# Fitting a nanobody to the helices of prefoldin subunit 1

A helical surface offers a binder few pockets, and its greasy side chains lie among polar and charged ones. On this site of prefoldin subunit 1 from Rhodosorus marinus, isoleucine, leucine and phenylalanine are mixed with glutamine, histidine, lysine and acidic residues. The chemical problem is to cover the nonpolar atoms without stranding the polar ones away from water.

Target sequence: MSKLDKATVDQVMELGNRVNEIRRHLSQITMQLQNAERERAIARLSLNHLDQLPETTNTFKPVGKMFVLEDKEGLKQQLNESMKQSAEDSAAKASLRDQFVAKLKENEAQVEELTAQLQKQSDGSSSK

Starting nanobody (VHH): QVQLVESGGGLVQAGDSLTLSCAASGRTSSLNAMGWFRQHPGKEREFVASIIWSVGITYYADSVKGRFTISRDDVKNMVYLQMNSLKPEDTAVYYCAAWGPGSFGVRESEYDYWGQGTQVTVSS

The predicted pose of the binder on its target:
């Protein structure tokens, strides 16, 4: 068995751990973005249904384990504000997701390069 | 389970630089990110900057991009905010904040732990 450079082996291990952490964060933020899109789609459908109801229709919203009476225009305003806030959050998270993707690609390229260096060390030691 | 203590605030003149520090103690291994918020008098807290602990990815509010830099010291469990080219509108109480898994947002309700705040005053 040839002796591999310990510093390079340690670098590959550390980069591998970092790649795993980045993938975990990327999976989480992607799921959060998808859930937010789904929630906004539901809110949009709710707004369409509210627009078709008579002006005097009473509606209820959940407040903890209770429901409270809310008029149609109040509920529409709450939905619109929630959708605006959700869209702003998603924009920030999309920017972070793009940074995670870029960092992942950078680290994967480094792992590939360092792994090639280790292969040369092994080949050089054993082929002679 | 995590305690955050800010330091480095003070009174400075417009154009000056100032560095804020945040010391984290307790169960810090569970933290996902740390960052800074600020609160102007009579207003809600607003996001300033954050750093994702494990990978060093940073995010800044538009109002401070290019002027402020967030960084960390893993050995000391410290996060720093270097504030350059300070303006009177940067006058606020600055809060260190931290959050664990499951949140990447920029809203104060997404942060699990908060410091007590440090005052930064920038005179014109």
């Amino acid at each position: 068995m040839s002796k591999l450079d310990k510093a390079t082996v340690d670098q590959v291990m550390e980069l591998g751990n970092r790649v795993n952490e980045i993938r975990r964060h990327l999976s989480q933020i992607t799921m959060q973005l998808q859930n937010a899109e789904r929630e906004r789609a539901i809110a949009r459908l709710s707004l369409n249904h509210l627009d078709q109801l008579p002006e005097t229709t009473n509606t209820f919203k959940p407040v903890g384990k209770m429901f409270v009476l809310e008029d149609k225009e109040g509920l529409k305003q709450q939905l619109n504000e929630s959708m605006k806030q959700s869209a702003e959050d998603s924009a920030a998270k999309a920017s972070l997701r793009d940074q995670f993707v870029a960092k992942l690609k950078e680290n994967e390229a480094q792992v590939e390069e360092l792994t090639a260096q280790l292969q040369k060390q092994s080949d050089g030691s054993s082929s002679k | 389970q995590v305690q955050l203590v800010e330091s480095g605030g003070g009174l400075v003149q417009a154009g000056d630089s100032l560095t804020l520090s945040c010391a984290a103690s307790g169960r810090t291994s569970s933290l996902n990110a740390m960052g800074w918020f600020r609160q102007h008098p009579g207003k809600e807290r607003e996001f300033v900057a954050s750093i994702i602990w494990s990978v060093g990815i940073t995010y800044y509010a538009d109002s401070v991009k290019g002027r402020f830099t967030i960084s960390r010291d893993d050995v000391k469990n410290m996060v720093y905010l270097q504030m350059n080219s300070l303006k009177p509108e940067d006058t606020a109480v600055y809060y260190c904040a931290a959050w664990g898994p499951g949140s990447f947002g920029v809203r104060e309700s997404e942060y699990d732990y908060w410091g007590q705040g440090t005052q930064v005053t920038v005179s014109s």

Residues are numbered sequentially along each chain, not by an antibody scheme. Every structure and binding effect described here comes from computation, not experiment. Each step mutates the nanobody and is compared with the working design, the best one so far.

## 1. I57E + F104Y

The binder's Ile57, in CDR2, lies against the target's Gln99, Phe100 and Lys103. Phe104, in CDR3, covers the target's His25, Gln28, Ile29, Gln32 and Phe100.

Predicted binding is weaker, and the starting design stays. The variant cannot be placed reliably on the target. Burying a carboxylate beside Phe100 may be costly, but this step cannot separate the two mutations.

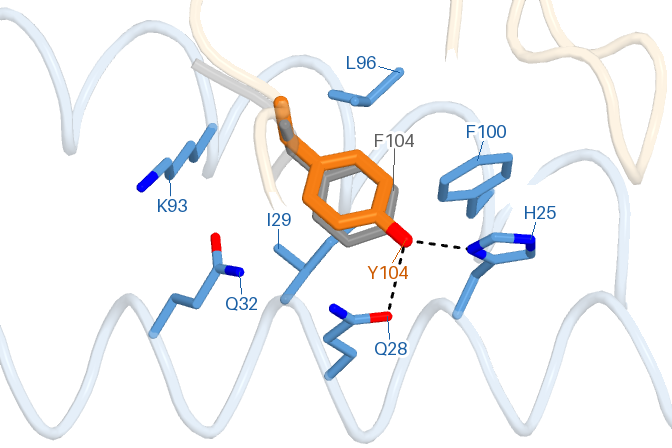
F104Y near the target's His25, Gln28, Ile29 and Phe100, with the old side chain gray, the new one orange and target residues blue. These views use one predicted model apiece and draw its polar contacts as dashes; the text counts only contacts that most of the models share.

## 2. S54N + F104Y

The binder's Ser54 hydrogen-bonds to the target's His25, which Phe104 also touches.

This pair makes predicted binding stronger and enters the working design. Asn54 rests against the target's Glu21, while Tyr104 keeps much of the ring's packing and hydrogen-bonds to His25 and Gln28. The binder's Arg107 loses its salt bridge to Asp89. Tyrosine plausibly suits this half-polar patch, and its acceptance here points to Glu57 as the trouble in step 1.

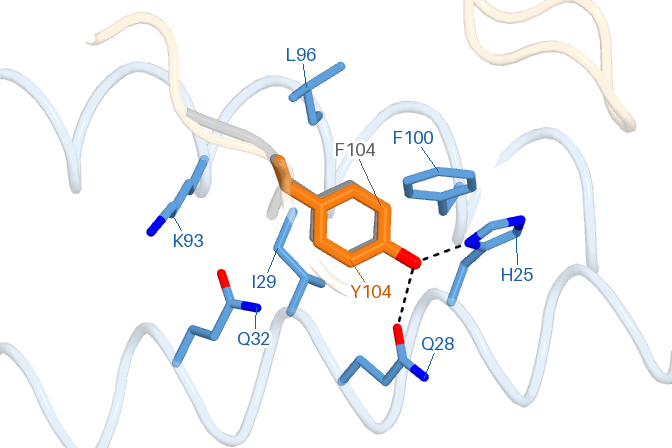
F104Y among the target's His25, Gln28, Ile29, Lys93 and Phe100.

## 3. T58N + R107E

The backbone of the binder's Thr58 hydrogen-bonds to the target's Gln99, and Arg107 leans on the target's Gln85.

Predicted binding is much weaker, with no dependable model of the complex, so both are dropped. Glu107 would bring negative charge toward the target's Asp89, a likely source of repulsion, though Asn58 may contribute.

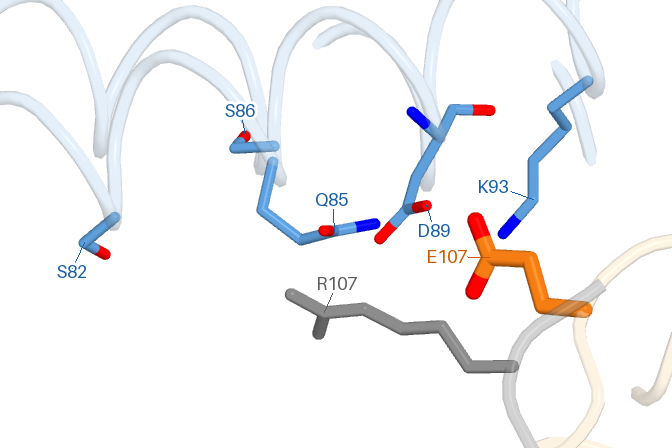
R107E near the target's Gln85, Asp89 and Lys93.

## 4. V106I + R107P

The binder's Val106 touches the target's Ala92 and makes a backbone hydrogen bond to Asp89. Arg107 still meets Gln85.

The variant is set aside because predicted binding is weaker. Its position on the target is uncertain. Proline removes a positive charge and constrains the backbone, while isoleucine adds bulk; either could unsettle CDR3.

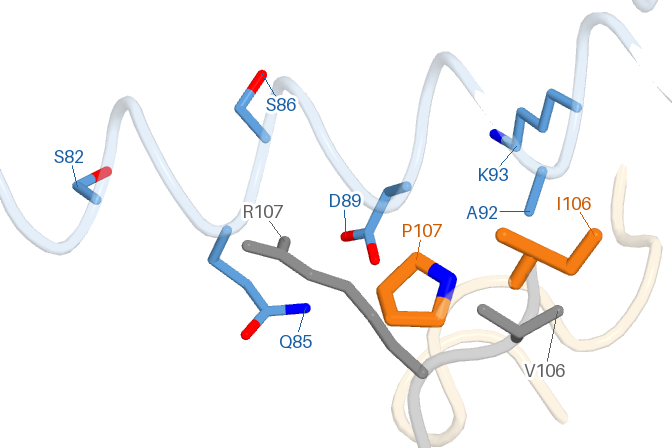
V106I + R107P beside the target's Gln85, Asp89 and Ala92.

## 5. Y104I + R107S

The binder's Tyr104 hydrogen-bonds to the target's His25 and Gln28 and also contacts Ile29, Lys93 and Phe100. Arg107 lies along Gln85.

Here predicted binding is far weaker, no convincing complex emerges, and neither mutation is kept. Isoleucine lacks the ring's broad face and serine lacks arginine's reach and charge, so two footholds probably suffer together.

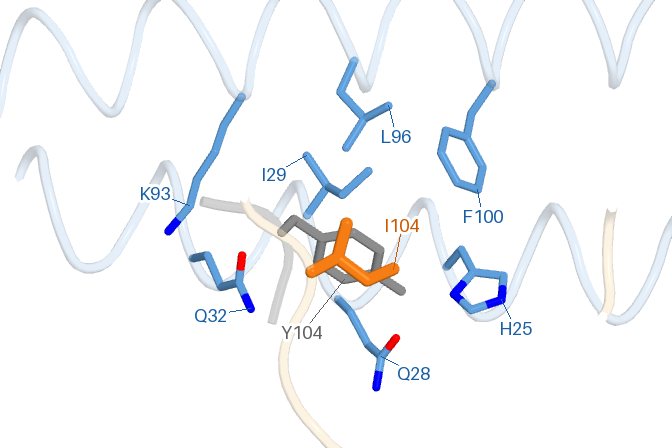
Y104I near the target's His25, Gln28, Ile29 and Phe100.

## 6. A33G + G100L

Neither the binder's Ala33, in CDR1, nor its Gly100, in CDR3, makes lasting contact with the target.

Predicted binding is stronger, and both mutations are carried forward. The new residues also stay clear of the target, but their surroundings shift. Val106 reaches the target's Lys93, Arg107 trades its Gln85 contact for a renewed salt bridge to Asp89, and the binder's Glu110 no longer sits near that like charge. The pair may act indirectly by reshaping CDR3.

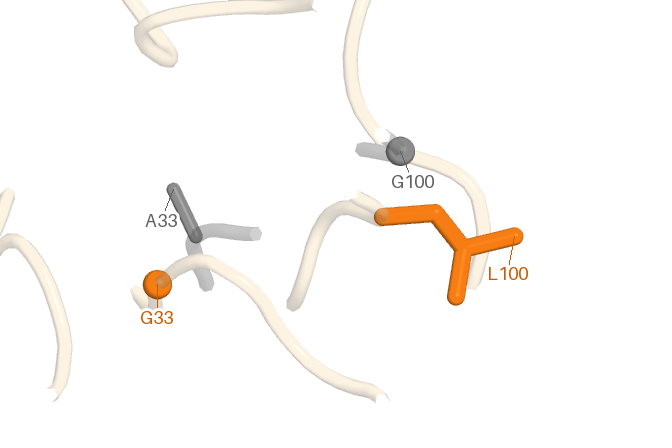
A33G + G100L, with no target residue close enough to be drawn.

## 7. I52N + I57W + T58I

The binder's Ile52 and Ile57 both touch the target's Phe100. Ile57 also meets Gln99 and Lys103, and Thr58 makes its backbone bond to Gln99.

With all three changed, predicted binding is much weaker and the working design stands. No trustworthy arrangement is found. Asparagine gives up nonpolar contact and tryptophan may crowd the helix, but the blame cannot be divided.

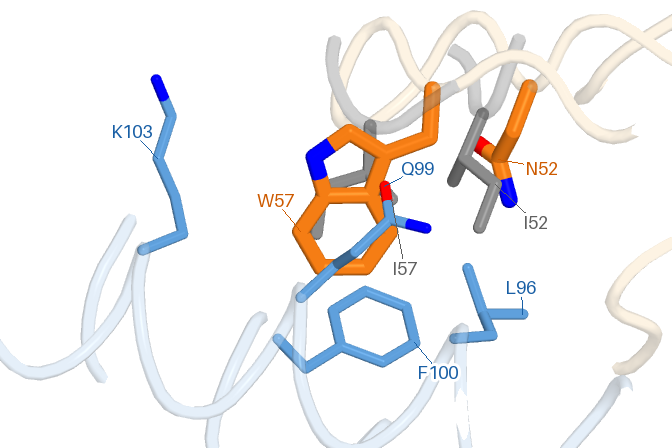
I57W + I52N near the target's Leu96, Gln99, Phe100 and Lys103.

## 8. Y59W + Y104T

The binder's Tyr59 lies over the target's Ala92, Ser95 and Leu96. Tyr104 bonds to His25 and Gln28 while covering Ile29 and Phe100.

Predicted binding is again far weaker, and the pair is discarded without a reliable bound structure. Threonine keeps a hydroxyl but is probably too short to bridge the helices, and tryptophan may fit poorly at 59.

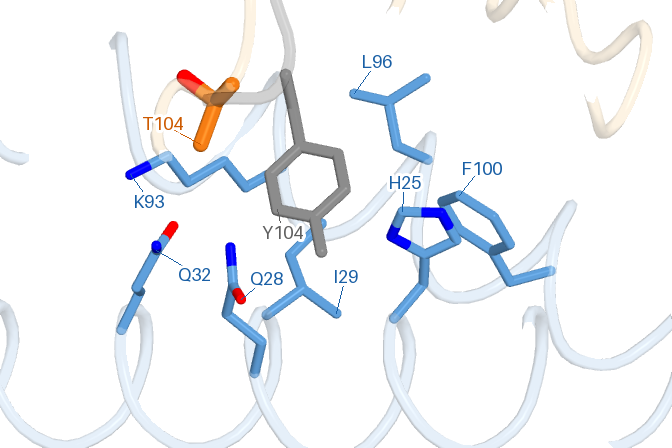
Y104T, with the variant laid onto the earlier design's pose, near the target's His25, Gln28, Ile29 and Phe100.

## 9. N54T

The binder's Asn54 now only grazes the target's Arg18 and Glu21.

Predicted binding is essentially unchanged, so asparagine stays. Thr54 does hydrogen-bond to Glu21, but a bond at the rim of an interface may only replace one with water.

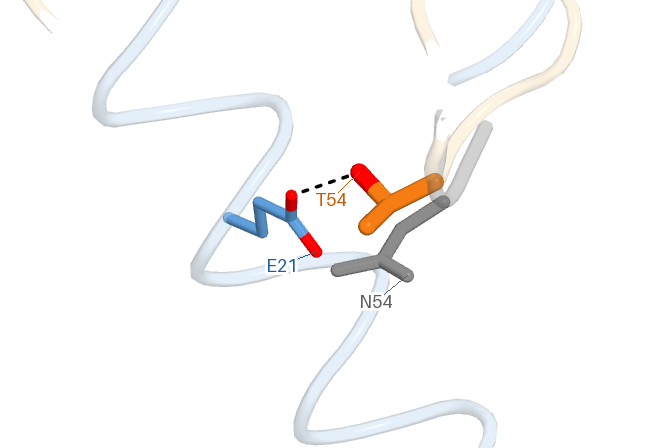
N54T beside the target's Glu21.

## 10. I57H + T58S + Y59L

These consecutive binder residues run along one target helix: Ile57 at Gln99, Phe100 and Lys103, Thr58 at Gln99, and Tyr59 at Ala92, Ser95 and Leu96.

The result is much weaker predicted binding, and none is retained. The model cannot settle on a complex. Changing the shape of three neighbors may spoil the strand's fit, including its backbone bond.

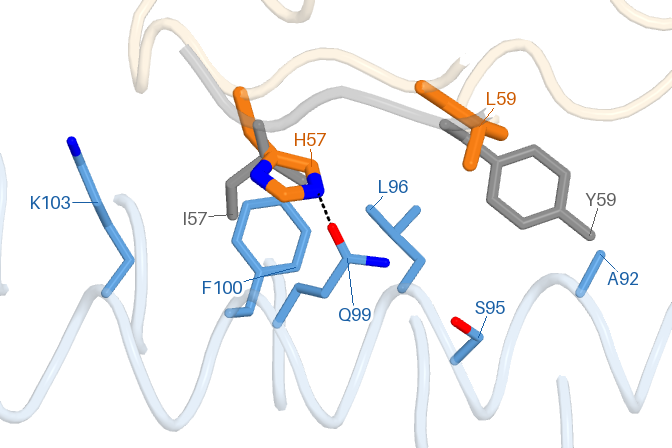
I57H + Y59L along the target's Ala92, Leu96, Gln99 and Phe100.

## 11. G102D

The binder's Gly102 makes only glancing contact with the target's Gln28 and Gln32.

Predicted binding is about the same, and glycine remains. Asp102 brushes the same two residues, which suggests that its charge stays in water at little cost or benefit.

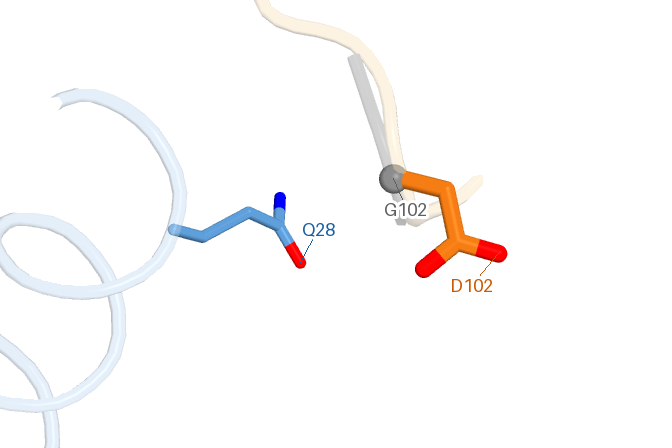
G102D next to the target's Gln28.

## 12. N32Q

The binder's Asn32, in CDR1, just reaches the target's His25.

This single mutation makes predicted binding stronger and joins the working design. The binder's new Gln32 is one methylene longer, yet its contact with His25 remains marginal. The contacts do not explain the gain.

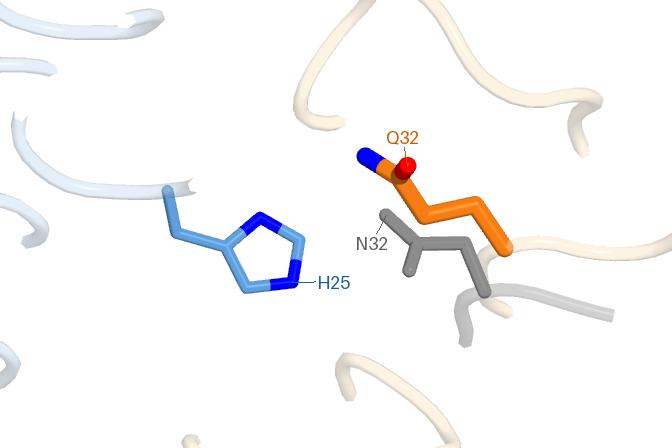
N32Q near the target's His25.

## 13. V55L + Y104V + R107P

The binder's Val55 touches the target's Glu21 and Phe100. Tyr104 bonds to His25 and spans Gln28, Ile29, Gln32, Leu96 and Phe100, while Arg107 forms its salt bridge with Asp89.

Predicted binding is far weaker, and the trio is left behind. Leu55 adds contact with the target's Ile22, but Val104 reaches only Ile29, Lys93 and Leu96, and Pro107 hardly meets Asp89. The binder's Asn54 also loses a hydrogen bond to Glu21. New links from Gly102 to the target's Gln28 and from Glu110 to its Lys93 apparently cannot make up for the lost ring and charge.

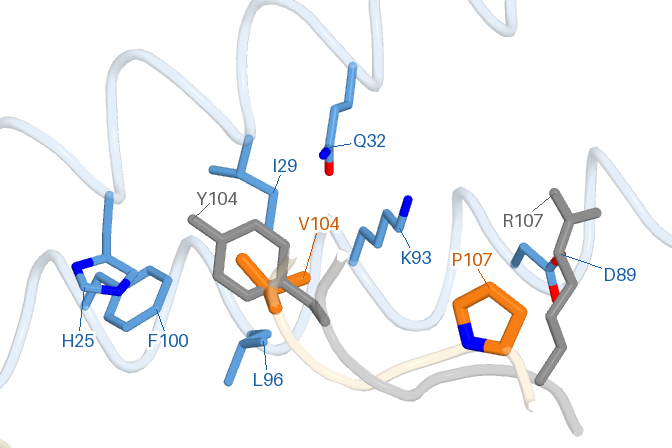
Y104V + R107P near the target's His25, Ile29, Asp89, Lys93 and Phe100.

## 14. N54S + Y104F

The binder's Asn54 hydrogen-bonds to the target's Glu21, and Tyr104 to His25. Both mutations restore starting residues.

Predicted binding is little changed, so Asn54 and Tyr104 stay. Ser54 also bonds to Glu21, and Phe104 keeps most of the packing without the hydrogen bonds, though Val55 slips off Phe100. The ring therefore seems to matter more than its hydroxyl, and the gain of step 2 may depend on the surrounding sequence.

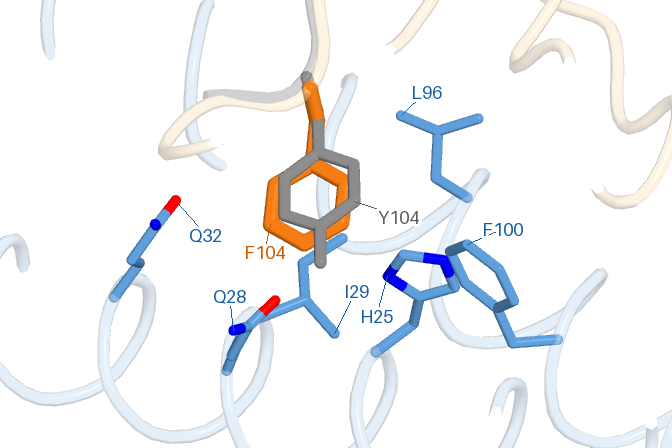
Y104F against the target's His25, Gln28, Ile29 and Phe100.

## 15. I57V + Y59H

The binder's Ile57 contacts the target's Gln99, Phe100 and Lys103, and Tyr59 covers Ala92, Ser95 and Leu96.

Predicted binding holds steady, and the pair is not adopted. Val57 keeps its predecessor's partners and adds Leu96, whereas His59 retains only Ala92 and Arg107 fits less closely against Asp89. Smaller residues seem tolerable here, although a gain and a loss could be cancelling.

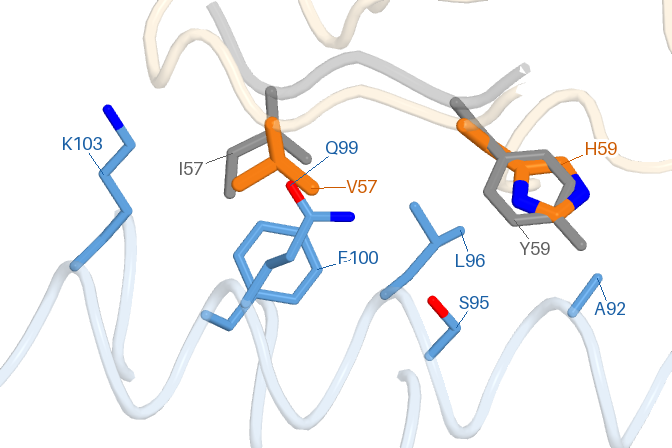
I57V + Y59H along the target's Ala92, Leu96, Gln99 and Phe100.

## 16. I52V + W53R + I57T

The binder's Ile52 and Ile57 share the target's Phe100, with Ile57 also meeting Gln99 and Lys103. Trp53 has no consistent target partner.

Predicted binding is stronger, and all three pass into the working design. Val52 and Thr57 preserve the old contacts, and Arg53 skims the target's Glu21. The binder's Gln32 settles against His25 and Val55 reaches Lys103, although Arg107 loses some packing with Asp89. Smaller branched side chains may let CDR2 sit closer, and arginine may complement the acidic rim, but no mutation can be credited alone.

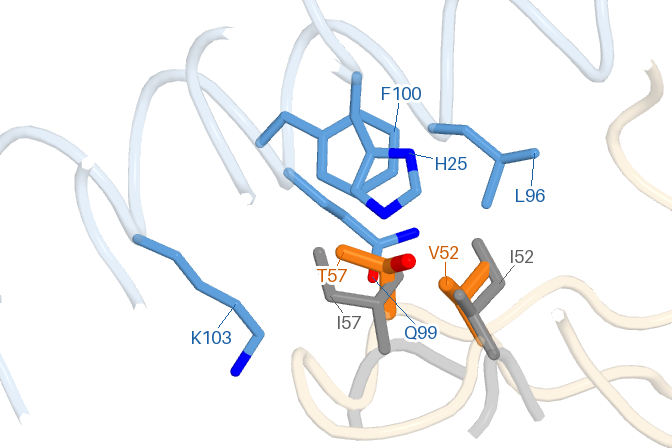
I57T + I52V near the target's Leu96, Gln99, Phe100 and Lys103.

## 17. T58S + S103P + Y104L

The binder's Thr58 holds the target's Gln99 through its backbone, and Ser103 lightly brushes the target's Gln28 and Gln32. Tyr104 bridges the helices, bonding to His25 and Gln28.

Predicted binding is much weaker, no secure placement is found, and the mutations are dropped. Leucine probably cannot replace the flat ring, while proline may distort the loop and serine may loosen CDR2.

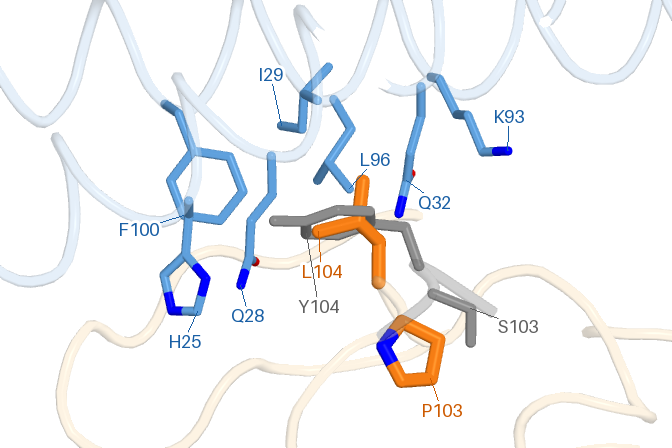
Y104L + S103P near the target's His25, Gln28, Ile29 and Phe100.

## What this target wants from a binder

The best design comes from step 16 and carries N32Q + A33G + I52V + W53R + S54N + I57T + G100L + F104Y. Its predicted binding is much stronger than the starting nanobody's, and its interface is modelled with confidence.

Final nanobody: QVQLVESGGGLVQAGDSLTLSCAASGRTSSLQGMGWFRQHPGKEREFVASIVRNVGTTYYADSVKGRFTISRDDVKNMVYLQMNSLKPEDTAVYYCAAWLPGSYGVRESEYDYWGQGTQVTVSS

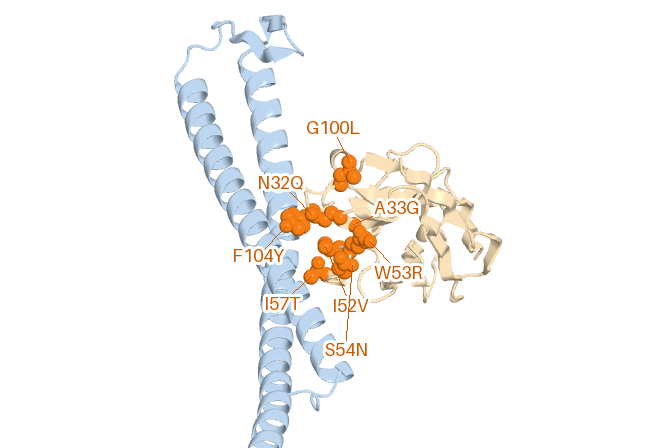
The whole final complex, with the target pale blue, the binder pale orange and side chains that differ from the start as orange spheres.

In CDR3, the predictions favor an aromatic ring at binder position 104, tyrosine or phenylalanine, spanning the target's His25, Ile29 and Phe100. They also favor arginine at 107 opposite the target's Asp89, with Val106 against Ala92 and Lys93.

In CDR2, they favor compact branched residues around the target's Phe100: Val52, Val55 and Thr57. Thr58 supplies a backbone bond to Gln99, and a modest ring at 59 covers Ala92. Position 54 accepts several small polar residues, and 102 tolerates aspartate. Glutamine at binder position 32 and the Gly33 and Leu100 pair improve predicted binding despite little direct contact.

The predictions argue against nonaromatic residues at 104, replacing Arg107 or Thr58, and acidic or bulky aromatic residues at 57. Each of these was tried only alongside other mutations, so treat them as recurring warnings whose individual costs are unknown.